The target was the coat protein of a member of the Fiersviridae, a family of RNA bacteriophages. The site lay mostly on beta strands, with a few loop residues, and mixed charged, polar and hydrophobic side chains.

Target sequence: MSARTTLVINDRAGTPVAHTYSPDGDDANGVHLYSEKTTIPAGNPRFTARLPAASNGKYRPSLRLQVPVVQTSTINGVSTPVVVRTAYVEVNFTFDALSSTQERADAVGLMVNALAASQTQINDLVVNLSDIY

Starting nanobody (VHH): QVQLQESGGGLVQAGGSLRLSCTASGRTFSLLDMGWFRQAPGKDREFVAAIRWNGGSTDNAGSVKGRFTISRDNAKNTVYLQMNSLKPEDTAVYYCAATYWNGLREKEQYDYWGQGTQVTVSS

Modelled complex:
């Protein structure tokens, strides 16, 4: 069991930028909350992780990421930061309760590598919104 | 740590409309899948509608499809249930529910519950 600490995650800028997601409290139901603190709290990116109890012989870990976009809106001559849209990412796993640690590690590794920038087909689908043929 | 409070219930004539609201405490509303359930006297609590944390999809029970619309306003930490064309069969206590996980049709999937608001539809 790991103690919860900060998550440092690079984006995919031309020079990758590290984003620090700090612990932001726990929920009583074992939901682990992290956020990147910014000067505009409503626009803080947030990451959640949960490992629910097994159900029907399966474990279903879940990860969710929210990345708001903040832009300035002028109201009565005053510039006010506003969240104009949010990117949402959800990763849900389903592992048989009898699965080995290596089986789960391999599944994670395959998905991480499938999302890599070098995987042109997947990036066309997800990032460029250009379907695969 | 999420507290839910329903409002907007009441007495309404058949064919009428009513809007329920449910306000969530704290800073995590935008992370929650939300649902509405209802319980008529002597019956089990049943699914009415659900909306995903990202607002990307909604789900309605067949008995209310086309009449009830679930929506959310993350800026107000509020989920709504717009109930149109109400029937006496819609009479029940309506409960707001929330979870950080996939909130679908099953009440067991929801971790947080409001205390409920009574809706009574007279003929």
């Amino acid at each position: 069991m790991s103690a919860r600490t900060t998550l440092v995650i690079n984006d995919r800028a031309g020079t990758p930028v590290a984003h620090t997601y700090s612990p932001d409290g726990d929920d009583a139901n074992g939901v682990h909350l992290y956020s990147e603190k910014t000067t505009i709290p409503a626009g803080n990116p947030r990451f959640t992780a949960r490992l629910p109890a097994a159900s029907n012989g399966k474990y279903r870990p879940s990860l969710r990421l929210q990345v708001p976009v903040v832009q300035t809106s002028t109201i009565n001559g005053v510039s006010t930061p506003v969240v104009v849209r949010t990117a949402y990412v959800e990763v849900n796993f389903t592992f048989d309760a009898l699965s080995s640690t290596q089986e789960r590690a391999d599944a994670v590794g395959l998905m991480v590598n499938a999302l890599a920038a070098s995987q042109t087909q997947i990036n066309d689908l997800v990032v460029n919104l250009s379907d695969i043929y | 740590q999420v507290q839910l409070q329903e409002s907007g219930g009441g007495l309404v004539q058949a064919g009428g409309s009513l809007r329920l609201s449910c306000t969530a405490s704290g800073r995590t509303f935008s992370l929650l899948d939300m649902g509405w359930f209802r319980q008529a006297p002597g019956k089990d609590r049943e699914f009415v509608a659900a909306i995903r944390w990202n607002g990307g999809s909604t789900d309605n029970a067949g008995s209310v499809k086309g009449r009830f619309t679930i929506s959310r306003d993350n800026a107000k930490n509020t989920v709504y249930l717009q109930m149109n064309s109400l029937k006496p069969e819609d009479t029940a206590v309506y409960y707001c529910a929330a979870t950080y996980w996939n909130g679908l049709r099953e009440k067991e999937q929801y971790d947080y519950w409001g205390q409920g608001t009574q809706v009574t539809v007279s003929s």

Every structure and change in binding described here was computed rather than measured. Residues are numbered sequentially along each chain, not by an antibody scheme.

In the starting model, the binder's CDR1 loop placed L31 against target R46, T48 and Q66, while binder D33 formed a salt bridge with target R64. In CDR2, R52 paired with target E90, and binder W53 and N54 lay against target Y88. In CDR3, Y100 and Y112 both hydrogen-bonded to target D27. Each round made one or more swaps in the best design so far and was compared with it.

## Round 1

The binder swaps L32->Y/W101->S/G103->I were predicted to boost binding greatly. L32 had no lasting contact, whereas the new tyrosine hydrogen-bonded to target D27. Binder S101 gave up the tryptophan's packing against target P52 and only grazed target R64, while position 103 still made no steady contact. Binder W53 gained a hydrogen bond to target E90, and binder Y100 gained packing and a hydrogen bond with target T48.

These new bonds may explain the gain, though no single swap could be credited. All three were carried forward.

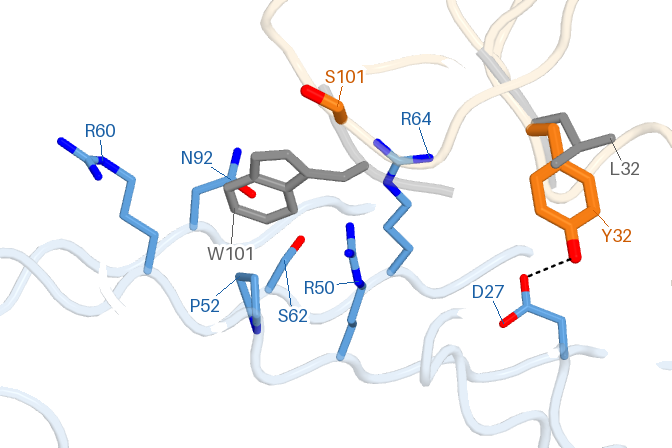
L32->Y/W101->S, with old side chains in gray, new ones in orange and target residues, including D27, P52 and R64, in blue. Throughout, dashed lines are the polar contacts of just the one model drawn; the description keeps to bonds found in a majority of the models.

## Round 2

With R27->L/S30->T/S101->N, predicted affinity was far lower. Binder S30 had hydrogen-bonded to target Q66, while binder R27 and S101 had only brushed the surface. The variant could not be placed reliably on the target, so the cause remained unclear, and the swaps were dropped.

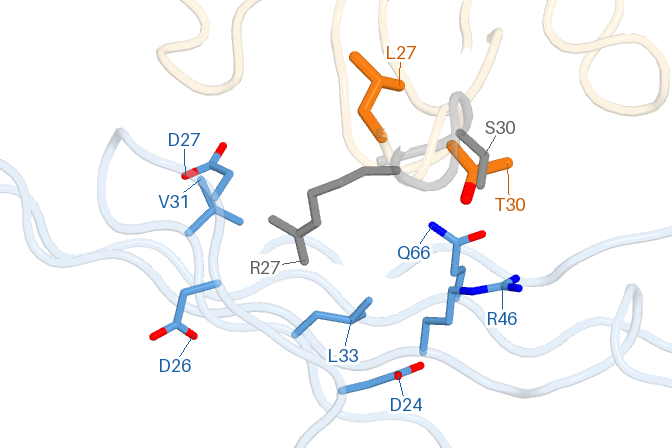
R27->L/S30->T laid onto the earlier design's pose, near target D24, R46 and Q66.

## Round 3

The calculation strongly disfavored Y112->H. The binder's tyrosine had rested against target D27 and hydrogen-bonded to target D27 and N29. With histidine, no dependable binding arrangement emerged. Histidine can also form hydrogen bonds, but its shorter side chain may not have reached this patch. Y112 stayed.

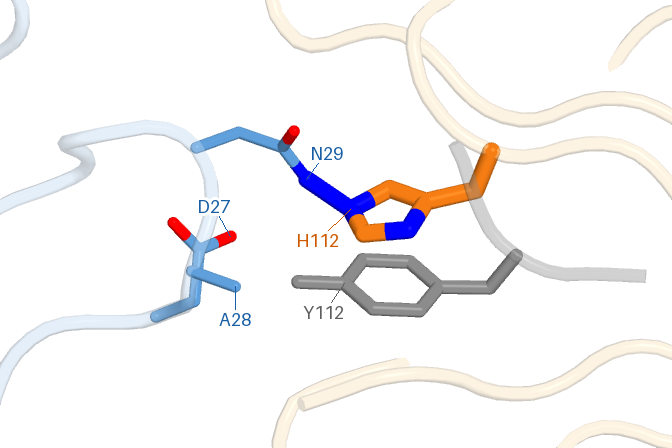
Y112->H beside target D27, A28 and N29.

## Round 4

S30->A/R52->P/Y100->V was predicted to diminish binding sharply and was discarded. The swaps removed the side chains that bonded to target Q66, E90 and T48, respectively, including the ring that lay against target V31, R50 and R64. Proline could also have distorted CDR2. The modelled complex was too uncertain to separate these possibilities.

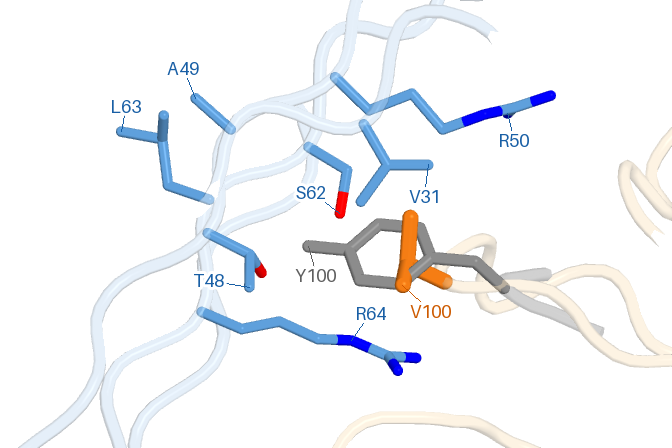
Y100->V among target V31, T48, R50 and R64.

## Round 5

Predicted affinity was lower for D33->N/W53->F/D111->K. The binder's neutral N33 lost the salt bridge to target R64. Binder F53 still touched target R64 and Y88 but, lacking tryptophan's ring NH, no longer hydrogen-bonded to target E90. Binder K111 leaned on target N29, as the aspartate had.

New hydrogen bonds from binder N102 to target R64 and E90 apparently did not make up for the losses, which included binder Y112's hold on target D27. None of the swaps was kept.

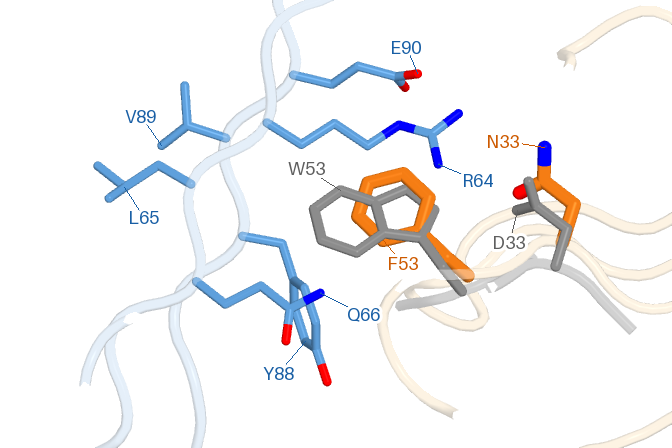
D33->N/W53->F near target R64, Y88 and E90.

## Round 6

Y112->L was heavily disfavored by the calculation. Leucine's side chain cannot make the tyrosine's hydrogen bonds to target D27 and N29, and the binder's placement became uncertain. Together with the histidine result, this suggested that the position needed tyrosine's combination of reach, ring and polar tip, so it was retained.

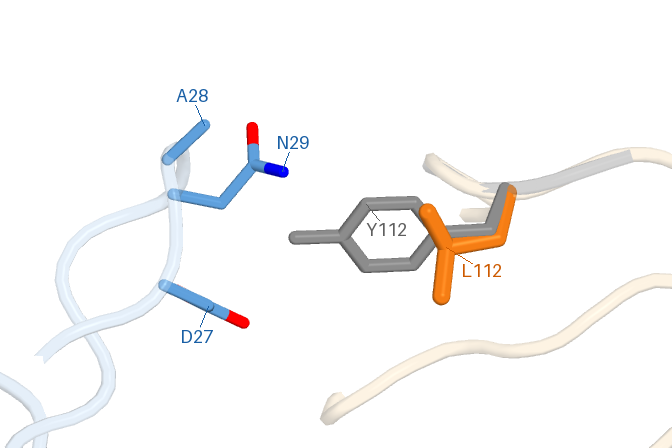
Y112->L laid onto the earlier design's pose, beside target D27, A28 and N29.

## Round 7

For T28->S/Y32->I/Y112->E, predicted affinity was much lower. Binder T28 had only grazed target R46, but both tyrosines had hydrogen-bonded to target D27. Removing those donors and putting a negative charge near the aspartate plausibly hurt, although there was no reliable structure to confirm it. The set was abandoned.

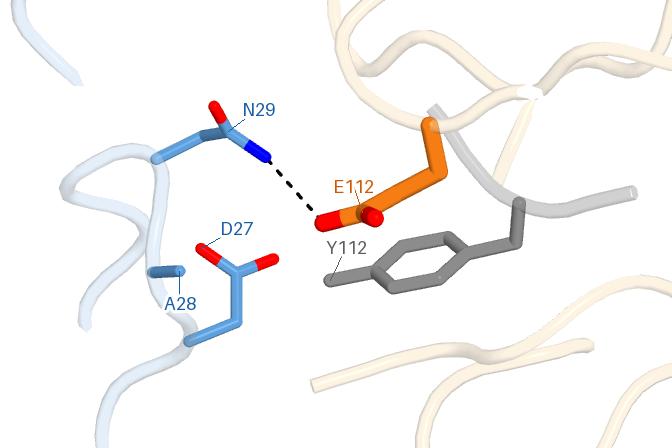
Y112->E next to target D27, A28 and N29.

## Round 8

The calculation strongly disfavored D33->W/W53->E/Y100->Q, and the best design so far stood. The swaps removed the salt bridge to target R64 and the two binder rings that pressed against that arginine. Binder E53 might also have repelled target E90, but the variant had no trustworthy position in which to check this.

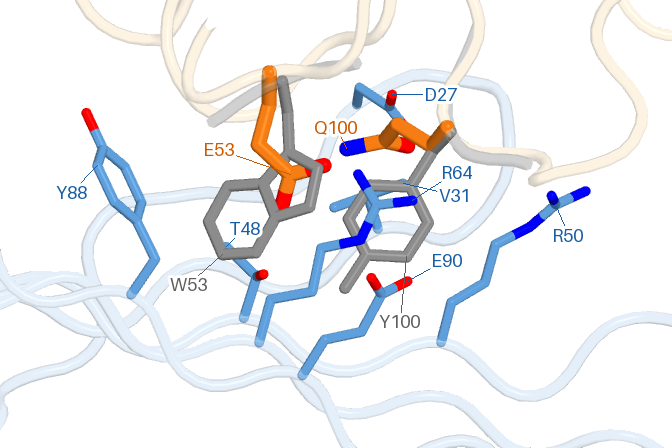
W53->E/Y100->Q laid onto the earlier design's pose, near target T48, R64, Y88 and E90.

## Round 9

L31->R/S57->G/S101->W was predicted to diminish binding greatly and was not kept. Binder L31 had nestled against target L33 and T48, whereas binder S57 and S101 made little or no contact. An arginine at position 31 may have suited neither the hydrophobic target L33 nor the positive target R46 nearby. With three swaps and an uncertain complex, that remained a guess.

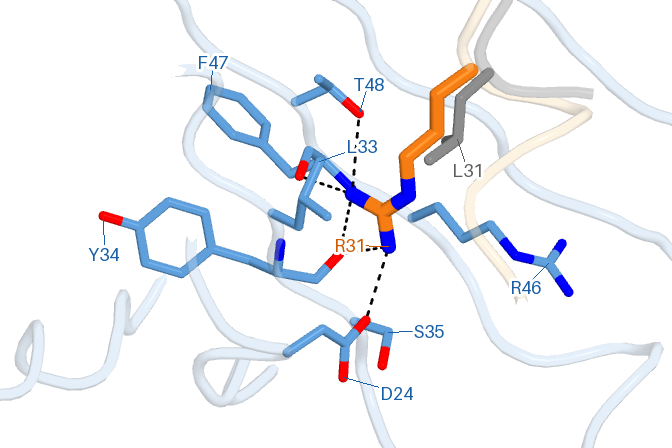
L31->R near target L33, R46 and T48.

## Round 10

R27->N/D33->E/Y100->S gave lower predicted affinity. Binder N27 made a backbone hydrogen bond to target R46. Binder E33 preserved the salt bridge to target R64, but the longer acid came close to the like-charged target E90. Binder S100 kept a backbone bond to target R50 and bonded to target N29, yet lost the ring's packing.

Binder Y32 and Y112 also lost their hydrogen bonds to target D27. Repulsion and lost contacts could both have contributed, and the swaps were set aside.

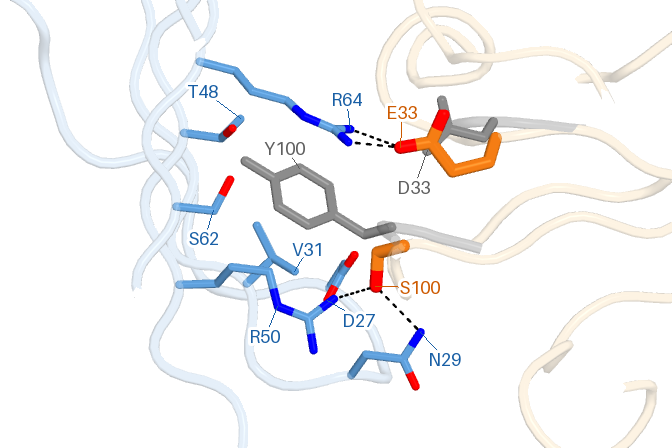
D33->E/Y100->S near target N29, R50 and R64.

## Round 11

N54->S was favored by the calculation. Both the old asparagine and the new serine sat against target Y88, so the contacts did not explain the gain. The smaller side chain may simply have fitted this part of CDR2 more comfortably. S54 joined the best design so far.

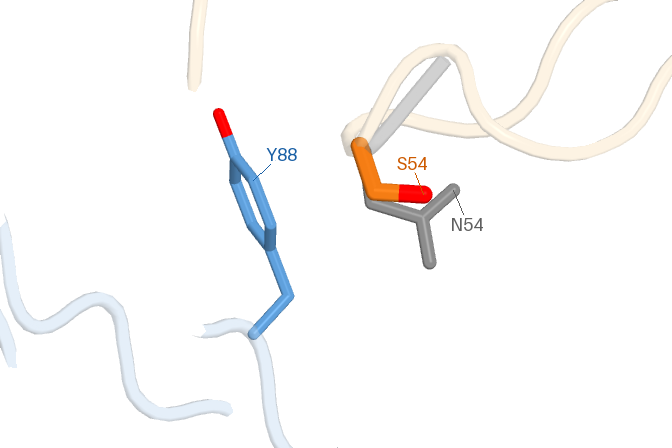
N54->S beside target Y88.

## Round 12

Predicted affinity was far lower with Y100->F. The binder's tyrosine had lain against target V31, T48, R50 and R64 and hydrogen-bonded to T48. Phenylalanine lacks only the hydroxyl, yet the variant could not be positioned with confidence. A wholly nonpolar ring seemed a poor match for these largely polar surroundings, and Y100 remained.

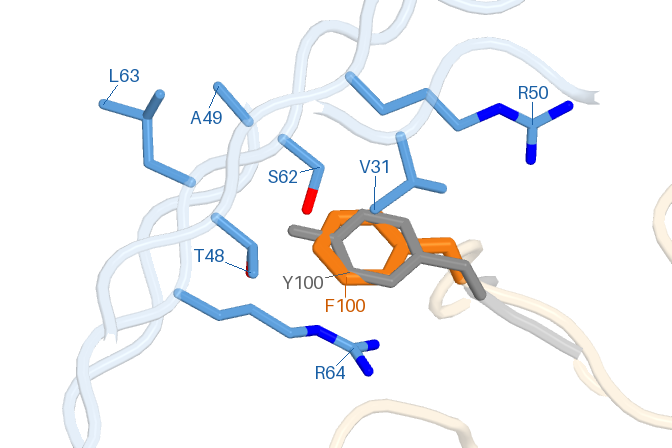
Y100->F among target V31, T48, R50 and R64.

## Round 13

D111->Y was predicted to boost binding and was carried forward. The binder's aspartate had touched target N29, and tyrosine kept that contact while adding packing and a hydrogen bond with target D27. A neutral hydrogen-bond donor probably suited this acidic spot better than another acid did.

Elsewhere, binder Y32 settled against target D27, and the binder's framework residue N74 bonded to target Y88. Binder Y112 traded its hydrogen bond to target D27 for one to the backbone of target A28, and binder R27 lost its bonds to target D24.

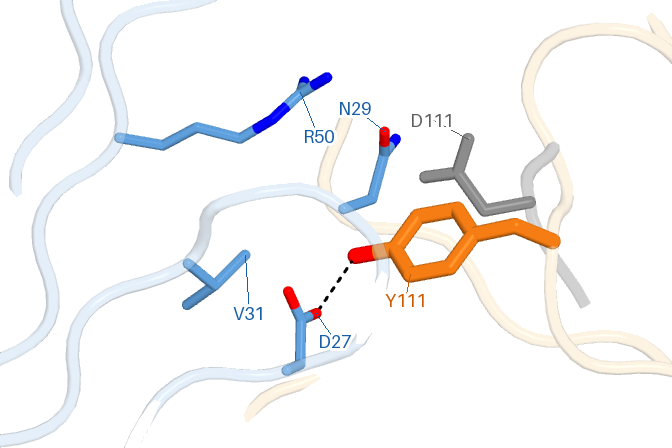
D111->Y near target D27, N29, V31 and R50.

## Round 14

R27->E left predicted affinity essentially unchanged. The binder's arginine had made a backbone hydrogen bond to target R46, while glutamate found no lasting partner. Tolerance of a charge reversal suggested that this position, whose contacts shifted between models, contributed little. R27 was retained.

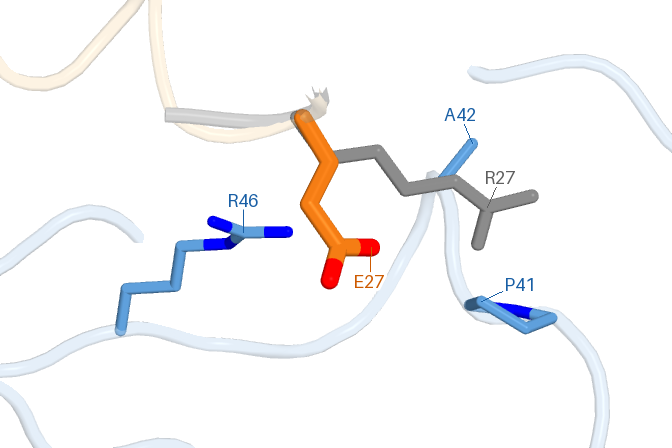
R27->E near target P41, A42 and R46.

## Round 15

Y100->R was strongly disfavored by the calculation and was dropped. The binder's arginine kept the hydrogen bonds to target T48 and R50 and added one to target S62. However, it lost the packing against target R50 and brought a positive charge close to target R64. Repulsion and poorer packing probably outweighed the extra bond.

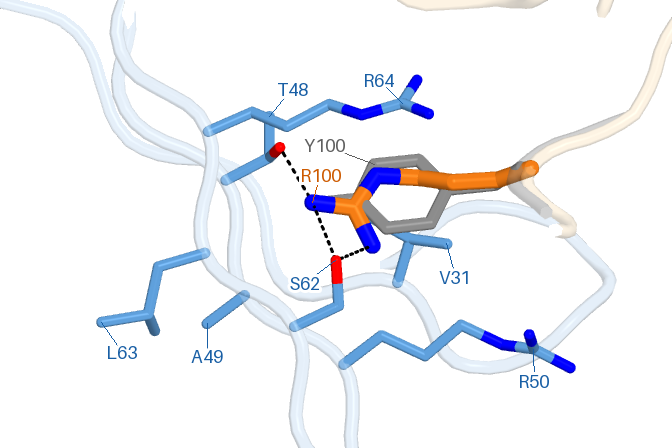
Y100->R among target T48, R50, S62 and R64.

## Round 16

Y100->H/N102->S/Y111->N was predicted to diminish binding steeply. Binder H100 preserved most of the tyrosine's contacts, including the hydrogen bond to target T48, though not the packing against it. Binder S102 rested on target N92, which the asparagine had only brushed. Binder N111 bonded to target R50 but left target D27, against which binder Y32 also stopped packing.

Thinner aromatic cover of target D27 and T48 may have been responsible, but no swap was isolated, and none was kept.

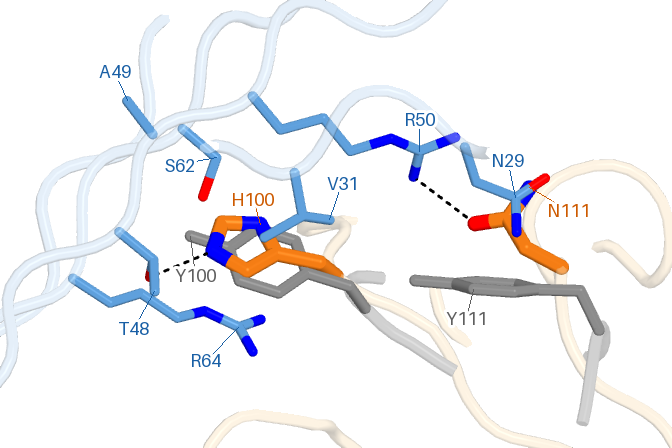
Y100->H/Y111->N near target N29, T48, R50 and R64.

## Round 17

With L31->Y, predicted affinity was lower. The binder's tyrosine retained leucine's packing against target L33, R46 and T48 and its backbone bond to target R64, and it added a hydrogen bond to target R46. The contacts gave no clear reason for the loss, although a shift in binder R27's partners hinted that the larger ring disturbed CDR1. L31 stayed.

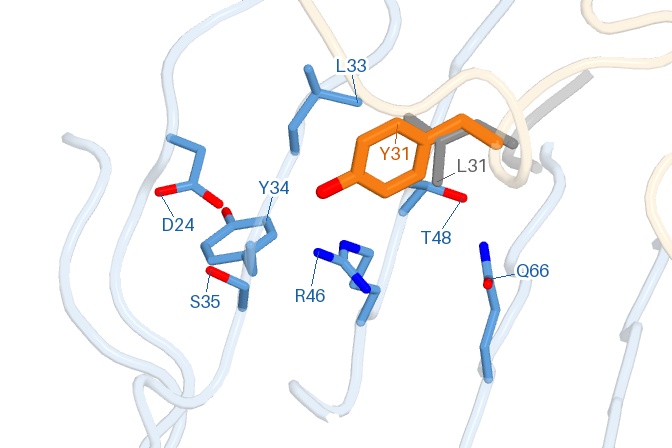
L31->Y beside target L33, R46 and T48.

## The resulting design

The best design overall carried L32->Y/N54->S/W101->S/G103->I/D111->Y, from rounds 1, 11 and 13. Its predicted affinity was far higher than that of the starting nanobody, and its interface was modelled with confidence.

Final sequence: QVQLQESGGGLVQAGGSLRLSCTASGRTFSLYDMGWFRQAPGKDREFVAAIRWSGGSTDNAGSVKGRFTISRDNAKNTVYLQMNSLKPEDTAVYYCAATYSNILREKEQYYYWGQGTQVTVSS

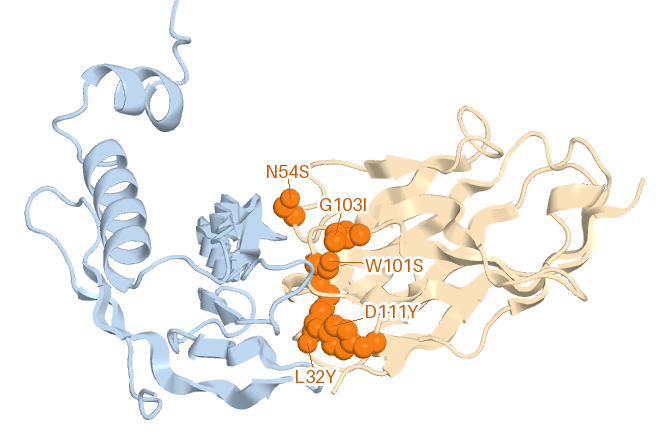
The whole final complex, with the target in pale blue, the binder in pale orange and the side chains that differ from the start as orange spheres.

Against this target, the predictions favored aromatic side chains that could both pack and hydrogen-bond. Binder tyrosines at 32, 111 and 112 covered the patch around target D27, A28 and N29. Binder Y100 lay among target V31, T48, R50 and R64, and every variant that replaced it was disfavored. No single contact explained this, since the serine variant lost both the ring and the bond to target T48 yet suffered least.

The favored designs also kept binder W53 against target Y88 and E90, binder D33 opposite target R64, binder R52 opposite target E90 and binder S30 bonded to target Q66, although these were changed only in combinations. On the binder, the calculation preferred a medium-sized hydrophobic leucine at 31 and a small serine at 54, while position 27 tolerated either charge.

The predictions argued against a positive charge or a plain phenyl ring at binder position 100, shorter side chains at 112, an acid at 111 and extra bulk at 31. An added hydrogen bond was not enough on its own, and the favored side chains also appeared to match their surroundings in size and charge.